Editing a nanobody against holo-[acyl-carrier-protein] synthase

The surface this nanobody covers is built mostly from helices and loops, with aromatic and aliphatic side chains lying among charged ones. It belongs to holo-[acyl-carrier-protein] synthase from an unclassified Candidatus Arthromitus. Every structure and binding effect here is computed rather than measured.

Target sequence: MIIGIGCDILEICRVESLLEYKGFLNKYFTDNEIYMFNTQKNKKKYVNKIASNLCVKEAFFKSISSSHKLKNFKFKDVEVLRYEDGRPYLNLLNGLKQLNNNVSITISNERDYVVSFIILEN

Starting nanobody: QVQLVQSGGGLVQAGGSLRLSCAASVRSFSSYDMGWYRQAPGKQRELVADIIRDGSINYADSGKGRFTISRDNAKNTVYLQMNRLKPEDTAVYYCHAFNFRGLESDAWGQGTQVTVSS

Predicted structure:
């Protein structure tokens, strides 16, 4: 049964402005995520990956805040990673661990925008 | 539009304490990252501390261990507790509100003078 839905859209150039904000990455992302960003070969891919991960975290927050008792998550409790083939997945941490098998995500990129969609099931 | 109203500054002797307050006129205060910046005469505005909407906190080195940021989402208010003040902390302190979602801009408070006498 679907118990939550979240969607978010993010303009990629906003991320470039956010990177000028001191300590932005360490506020929102885990060390594993930051490591993954730093493996990107060029600035556009670097910025796009950050935007994608942030967009997913926002969509996830919407999926739990609209229907549930899960109020106290931190942005770093939602780790957005990639398999070797590039597919995204969530690694939910701490109080969110029980949801790891119950969440589905998708990400779509355009030149200027990232969109993400999350379905939370039980 | 977010409007920020600051209070709590003033003159204090070195070693003293002050608590700055910043009240926001918004419906969704809990979705904002809140911060405190300061600007001394002839210097650039610099971050002192911020608290993002999930409650995570960051401090600049200059005030780490002496300053404490907190927020009360029920009162739409962010605070900066400043202890063991030094003359070097003399500045105008600004409250800052930021929401990284695409349609909203950041907002600044009017500024509060803090003066620390030696």
């Amino acid at each position: 049964m679907i118990i939550g839905i979240g969607c978010d859209i993010l303009e990629i150039c906003r991320v470039e402005s956010l990177l000028e904000y001191k300590g932005f990455l360490n506020k929102y992302f885990t060390d594993n995520e930051i490591y993954m960003f730093n493996t990107q070969k060029n600035k556009k891919k670097y910025v796009n990956k950050i935007a994608s991960n942030l967009c997913v975290k926002e969509a996830f927050f919407k999926s739990i805040s609209s229907s549930h008792k899960l109020k106290n998550f931190k942005f770093k409790d939602v780790e957005v990673l990639r398999y070797e083939d590039g597919r995204p997945y969530l690694n939910l941490l701490n109080g969110l661990k029980q949801l790891n098998n119950n969440v589905s995500i998708t990400i779509s990129n355009e030149r200027d925008y990232v969109v993400s969609f999350i379905i939370l099931e039980n | 539009q977010v409007q920020l109203v600051q209070s709590g500054g003033g003159l204090v002797q070195a070693g003293g304490s002050l608590r700055l307050s910043c009240a926001a006129s918004v419906r969704s205060f809990s979705s904002y990252d809140m911060g405190w910046y300061r600007q001394a005469p002839g210097k650039q505005r610099e971050l002192v501390a911020d608290i993002i909407r999930d409650g995570s906190i960051n401090y600049a080195d200059s005030g780490k261990g002496r300053f404490t940021i907190s927020r009360d989402n029920a009162k739409n208010t962010v605070y900066l507790q400043m202890n063991r003040l030094k003359p070097e902390d003399t500045a105008v302190y600004y409250c800052h509100a930021f929401n990284f979602r695409g349609l909203e801009s950041d907002a600044w408070g009017q500024g509060t003078q803090v003066t620390v006498s030696s």

Numbering runs sequentially along each chain, without an antibody scheme. In the starting model, binder Asp33 in CDR1 hydrogen-bonds to target Tyr28. CDR2 reaches from target Lys27 and Tyr28 to Glu58, Lys74 and Phe75, while CDR3 lies around target Arg14 and Leu18.

Problem: Is Asp33Thr + Ile52Trp + Gly55Trp predicted to make a better binder than the starting design?

Solution: No, a far poorer one. Binder Asp33 originally bonds to target Tyr28, Ile52 rests against target Lys27 and Tyr28, and Gly55 grazes target Lys74. The variant cannot be placed reliably. Two tryptophans may crowd CDR2, but their effect is not separated from that of the threonine.

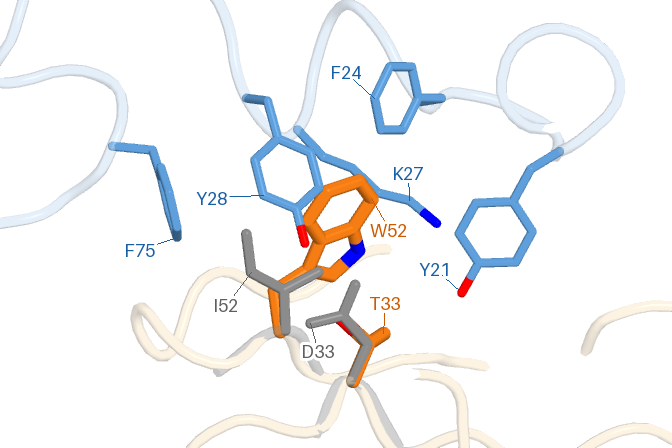
Ile52Trp and Asp33Thr on the earlier pose near target Lys27 and Tyr28, with old side chains gray, new ones orange and target residues blue. These views use one predicted model apiece and draw its polar contacts as dashes; the discussion ignores those that don't recur across predictions.

Problem: Does Asp33Glu + Arg53Gly + Gly55Ala make predicted binding less effective?

Solution: Yes, far less, and no dependable pose emerges. Glycine removes the binder side chain that pairs with target Glu58 and leans on target Phe75. It may also loosen CDR2, although any of the edits could contribute.

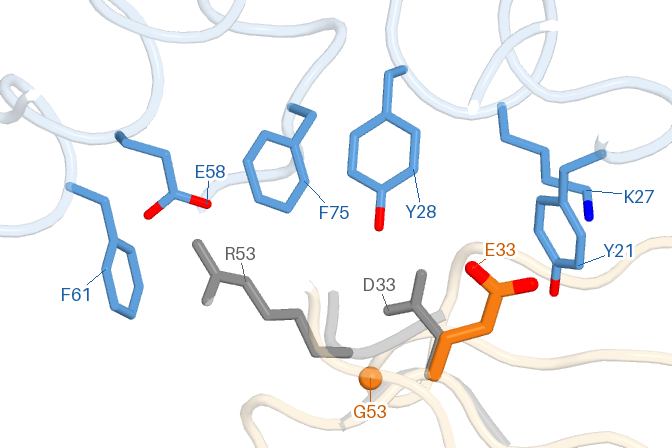
Asp33Glu and Arg53Gly on the earlier pose near target Tyr28, Glu58 and Phe75.

Problem: Might Asp33Thr alone be expected to bind more poorly?

Solution: Yes, much poorer binding is expected, with no trustworthy pose. Threonine can form hydrogen bonds, but this neutral, branched side chain apparently cannot stand in for the carboxylate facing target Tyr28.

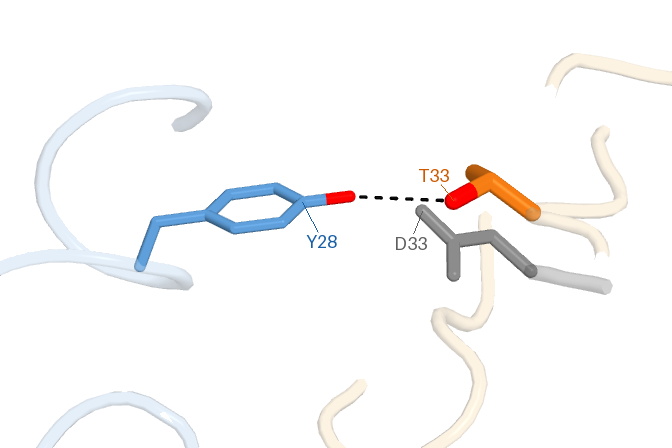
Asp33Thr beside target Tyr28.

Problem: Is Arg53Ile + Phe100Ile + Arg101Lys a better binder in the model than the starting design?

Solution: Yes, it is predicted to bind better. In CDR2, position 53 gives up its salt bridge to target Glu58 and now packs against target Tyr28 as well as Phe75. In CDR3, Lys101 takes over that bridge, replacing an arginine that pairs with target Asp8 but sits near the like charge of target Lys62.

Binder Ile100 keeps contact with target Leu18 and Tyr28 and adds Phe24, while losing Leu54, Glu58 and a backbone bond to Arg14. Binder Asp33 also gains packing against target Tyr28. Nonpolar and charged groups seem better matched to their partners, though no single edit can take the credit. All three carry forward in the best design so far.

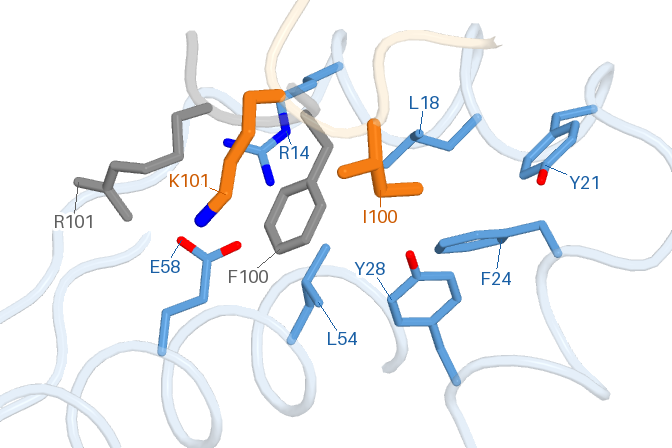
Phe100Ile and Arg101Lys among target Leu18, Phe24, Tyr28 and Glu58.

Problem: Does Gly102Asp render the modelled binder less effective?

Solution: Yes, weaker binding is predicted. This CDR3 glycine only brushes target Arg14, and aspartate finds no lasting partner despite that nearby positive charge. The loop appears to shift: binder Leu103 gains target Ser17 and Leu18, and binder Asp106 bonds to target Tyr21, but binder Asp33 and Ile100 lose packing against target Tyr28 and Phe24, respectively.

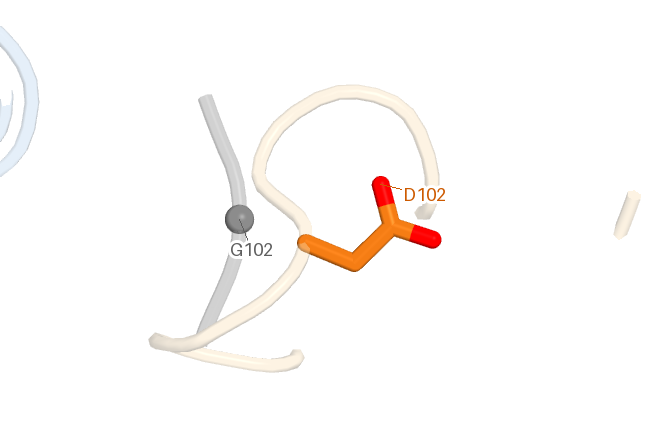
Gly102Asp, with no target residue near enough to draw.

Problem: Should we expect poorer binding from Asp33Ser?

Solution: Yes, far poorer. In the best design so far, binder Asp33 hydrogen-bonds to and packs against both target Tyr21 and Tyr28. Serine keeps only the bond to Tyr28, and binder Lys101 now approaches the like charge of target Lys62. A small hydroxyl seems insufficient here.

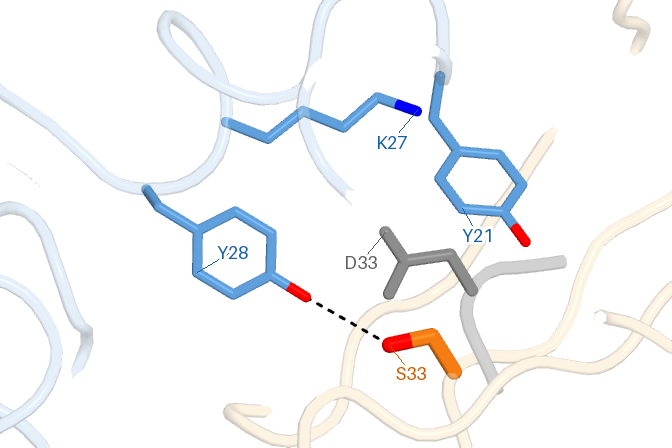
Asp33Ser near target Tyr21, Lys27 and Tyr28.

Problem: Is Asp54Trp + Asn58Asp + Leu103Asn predicted to outdo the best design so far?

Solution: No, it fares far worse and has no reliable pose. Binder Asp54 holds the target loop at Lys74 and Phe75 through hydrogen bonds and packing, binder Leu103 lies against target Arg14, and binder Asn58 has no steady partner. Tryptophan cannot accept hydrogen bonds as aspartate does, which is one plausible cause.

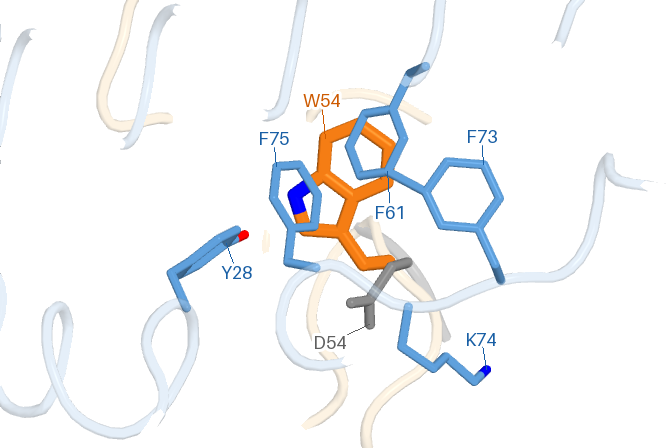
Asp54Trp on the earlier pose near target Phe73, Lys74 and Phe75.

Problem: Does Ile52Thr + His96Leu + Leu103Val weaken predicted binding?

Solution: Yes, greatly. Binder Thr52 keeps target Lys27 but loses Tyr28. In CDR3, Leu96 settles against target Tyr21, which histidine hardly reaches, while Val103 lets go of target Arg14. Binder Asn99 and Asp106 pick up that arginine, yet Asp33, Phe98 and Ile100 each lose packing against a target aromatic ring. Those losses may outweigh the gains.

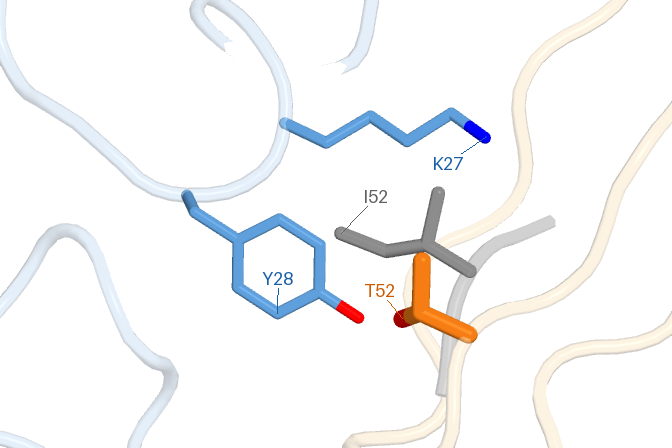
Ile52Thr beside target Lys27 and Tyr28.

Problem: Might Ile52Tyr + Ser56Glu + Phe98Tyr be expected to bind more poorly?

Solution: Yes, much more poorly, and its placement is uncertain. Binder Ser56 skims target Lys74, so glutamate could in principle find a partner. However, the other edits put hydroxyl-bearing rings where the binder packs against target Lys27 and Tyr28, and against Leu18 and Tyr21. This variant cannot tell the effects apart.

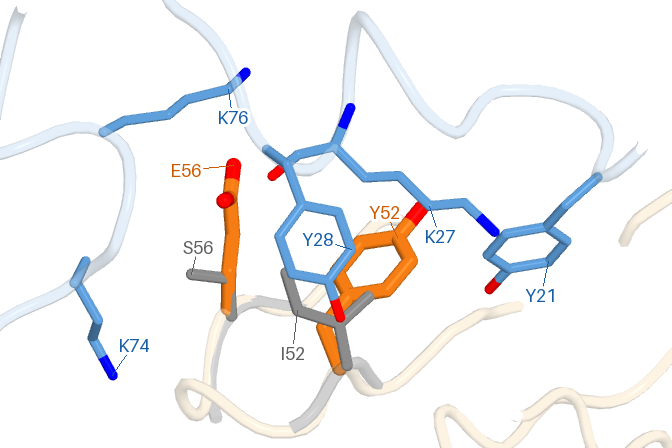
Ile52Tyr and Ser56Glu on the earlier pose near target Lys27, Tyr28 and Lys74.

Problem: Is the Ser56Met version predicted to be the better binder?

Solution: No, it is far poorer, with no convincing pose. Methionine replaces a small polar CDR2 residue that scarcely meets target Lys74. So slight a contact does not explain the loss.

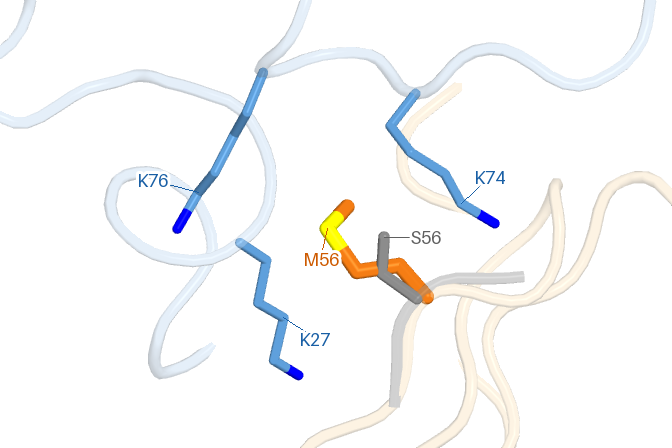
Ser56Met on the earlier pose near target Lys27, Lys74 and Lys76.

Problem: Does Ile52Tyr alone make binding less effective in the model?

Solution: Yes, far less, and the binder has no settled position. The space against target Lys27 and Tyr28 probably suits a compact aliphatic group better than a long, rigid ring. This edit could account for the earlier result with Ser56Glu and Phe98Tyr, though that does not show they are harmless.

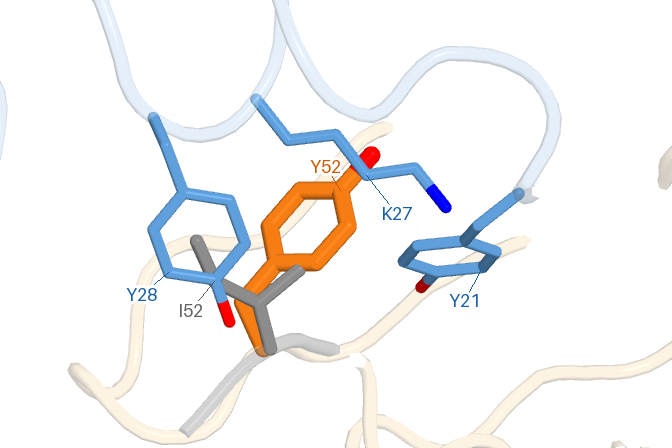
Ile52Tyr on the earlier pose near target Tyr21, Lys27 and Tyr28.

Problem: Would we expect Asp33Lys + Ile52Gln + Ile53Met to bind more weakly?

Solution: Yes, far more weakly, with no credible pose. All three original binder residues touch target Tyr28. Lysine reverses a charge near target Lys27, glutamine makes a packing position polar, and methionine adds flexibility. Any of these might disturb the patch.

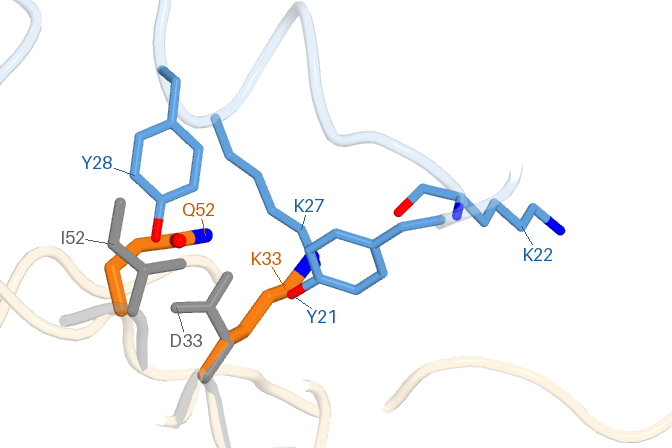
Asp33Lys and Ile52Gln on the earlier pose near target Tyr21, Lys27 and Tyr28.

Problem: Is Asp33Ile computed to bind better than the best design so far?

Solution: No, far worse, and it cannot be positioned with confidence. Isoleucine offers packing but no side-chain hydrogen bonds to target Tyr21 and Tyr28, which suggests that these tyrosines need a polar partner here.

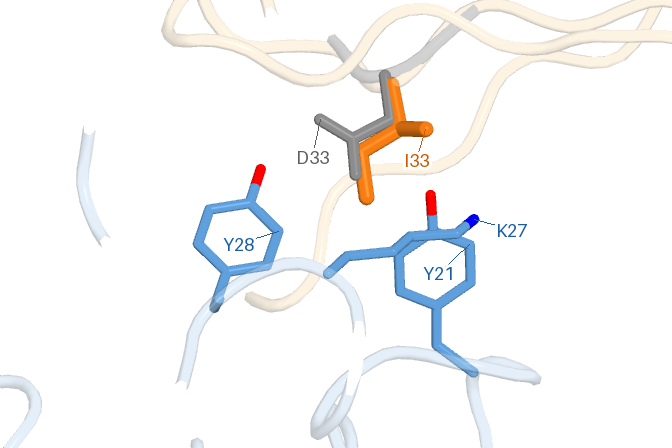
Asp33Ile on the earlier pose near target Tyr21 and Tyr28.

Problem: Does Asp33Glu + Gly55His + Ile100Leu reduce predicted binding?

Solution: Yes, it does. Binder Glu33 keeps the bond to target Tyr28 and reaches Lys27, but leaves Tyr21. Binder His55, like glycine, only grazes target Lys74, and Leu100 trades target Phe24 for Leu54. Binder Lys101 loses its bridge to target Glu58, and Phe98 its contact with target Tyr21. The new salt bridge apparently does not repay these losses.

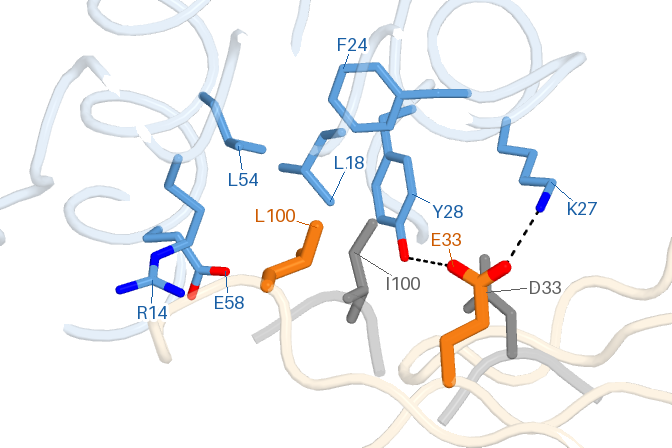
Ile100Leu and Asp33Glu among target Leu18, Lys27, Tyr28 and Leu54.

Problem: Might Asp50Gly be expected to bind more poorly?

Solution: Yes, far poorer binding is expected, without a dependable pose. Glycine deletes the CDR2 carboxylate that pairs with target Lys27, suggesting that this salt bridge helps anchor the binder.

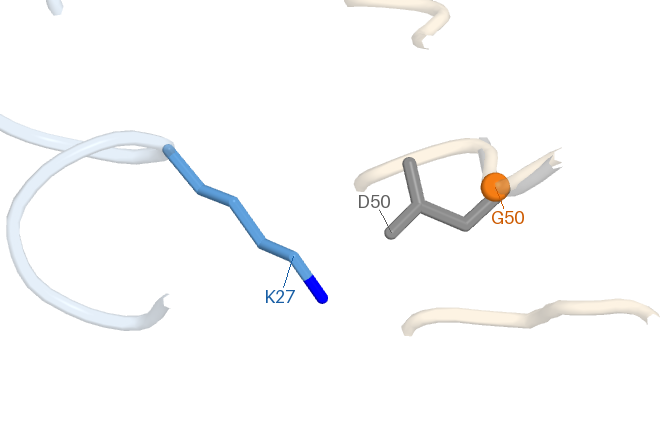
Asp50Gly on the earlier pose beside target Lys27.

Problem: Is the Ile100Arg variant a better binder by prediction?

Solution: No, a far poorer one, whose pose is unresolved. Binder Ile100 sits among target Leu18, Phe24 and Tyr28. Burying a long, charged side chain in that largely nonpolar patch is probably costly.

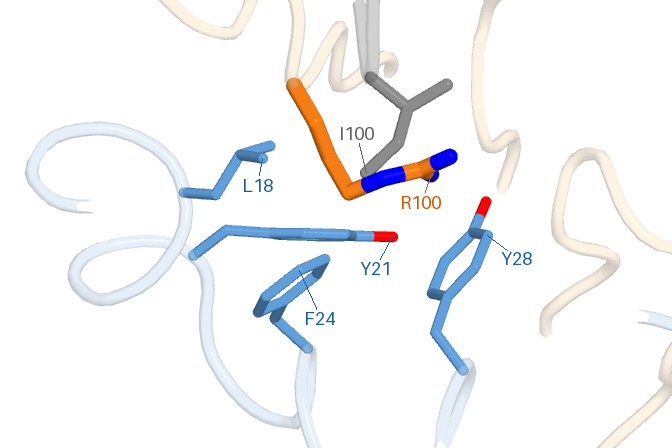
Ile100Arg on the earlier pose near target Leu18, Phe24 and Tyr28.

Problem: Does Asp50Glu leave the modelled binder less effective?

Solution: Yes, weaker binding is predicted. Glutamate preserves the bridge to target Lys27, and binder Asp33 now pairs with that lysine too. However, binder Asp33 and Ile52 lose packing against target Tyr28, and binder Lys101 loses target Glu58. With the charge unchanged, the extra length seems to displace the surrounding interface.

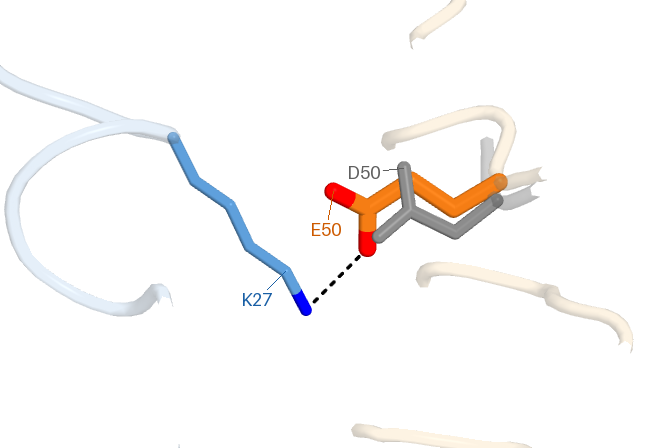
Asp50Glu beside target Lys27.

Problem: Should Ile52Phe + Asp54Ile + Ile100Val be expected to bind less well?

Solution: Yes, far less well, with no reliable placement. The edits add bulk beside target Lys27 and Tyr28, remove the carboxylate facing the backbone of target Phe75, and shorten the side chain reaching target Leu18 and Phe24. Their separate costs are unknown.

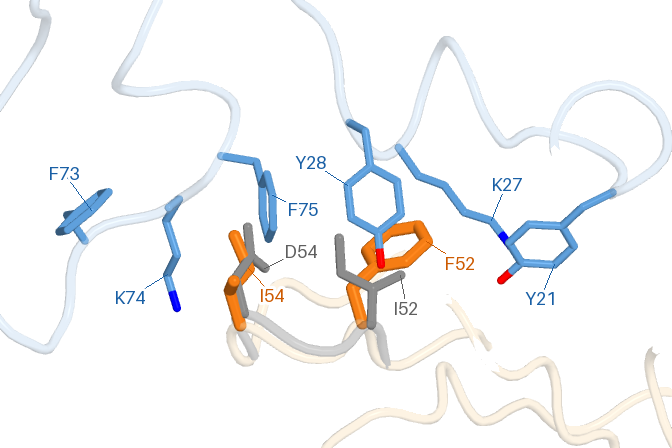
Asp54Ile and Ile52Phe on the earlier pose near target Tyr28, Lys74 and Phe75.

Problem: Is Phe98Leu predicted to bind better than the best design so far?

Solution: Yes, it is, and the edit is kept. This CDR3 leucine packs against target Leu18 and Tyr21 just as phenylalanine does, while binder Ile100 loses target Phe24. The smaller side chain may fit more easily, but the contacts alone do not explain the gain.

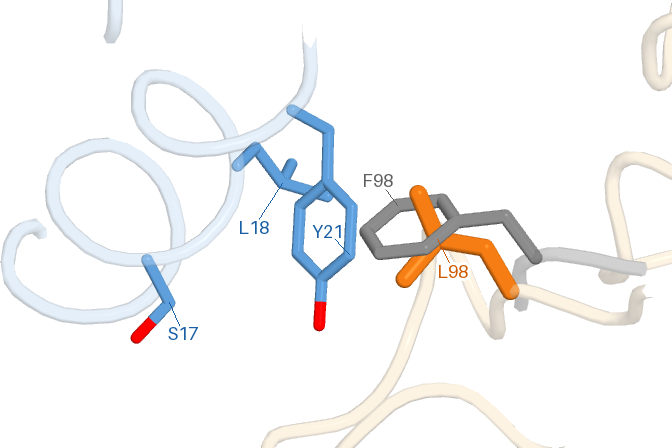
Phe98Leu near target Ser17, Leu18 and Tyr21.

The best design overall carries Arg53Ile + Phe98Leu + Phe100Ile + Arg101Lys. It has a confidently modelled interface and is predicted to bind far better than the start.

Final sequence: QVQLVQSGGGLVQAGGSLRLSCAASVRSFSSYDMGWYRQAPGKQRELVADIIIDGSINYADSGKGRFTISRDNAKNTVYLQMNRLKPEDTAVYYCHALNIKGLESDAWGQGTQVTVSS

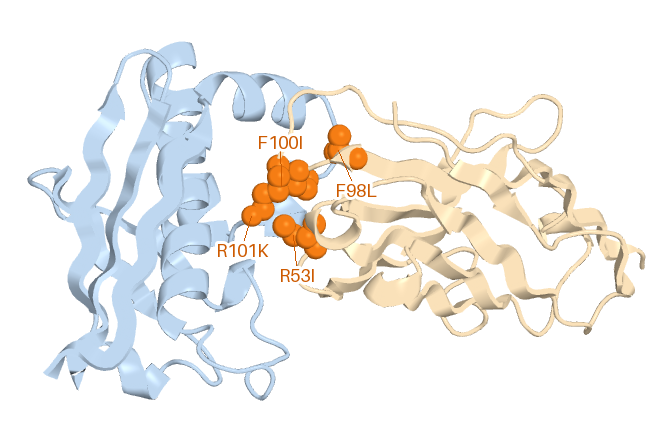
The final complex, with the target pale blue, the binder pale orange and side chains that differ from the start as orange spheres.

What, then, does this target want from a binder? The predictions favor aliphatic side chains of moderate size on its nonpolar surface. Binder Ile52, Ile53 and Ile100 gather around target Tyr28, Ile53 also meets target Phe75, and Leu98 covers target Leu18 and Tyr21.

Alongside that packing, they favor short acids: binder Asp33 bonding to target Tyr28, and Asp50 pairing with target Lys27. The best model also has binder Asp54 on the backbone of target Lys74 and Phe75, and Lys101 paired with target Glu58, though neither position is tested alone. The CDR3 backbone bonds to target Arg14, binder Leu103 lies against target Cys13 and Arg14, and binder Asp106 meets target Tyr21.

In the binder, the predictions discourage replacing Asp33, removing or lengthening the acid at 50, and placing an aromatic ring at 52, methionine at 56, arginine at 100 or aspartate at 102. A new salt bridge is not enough for a predicted gain when packing and charge pairs are lost elsewhere.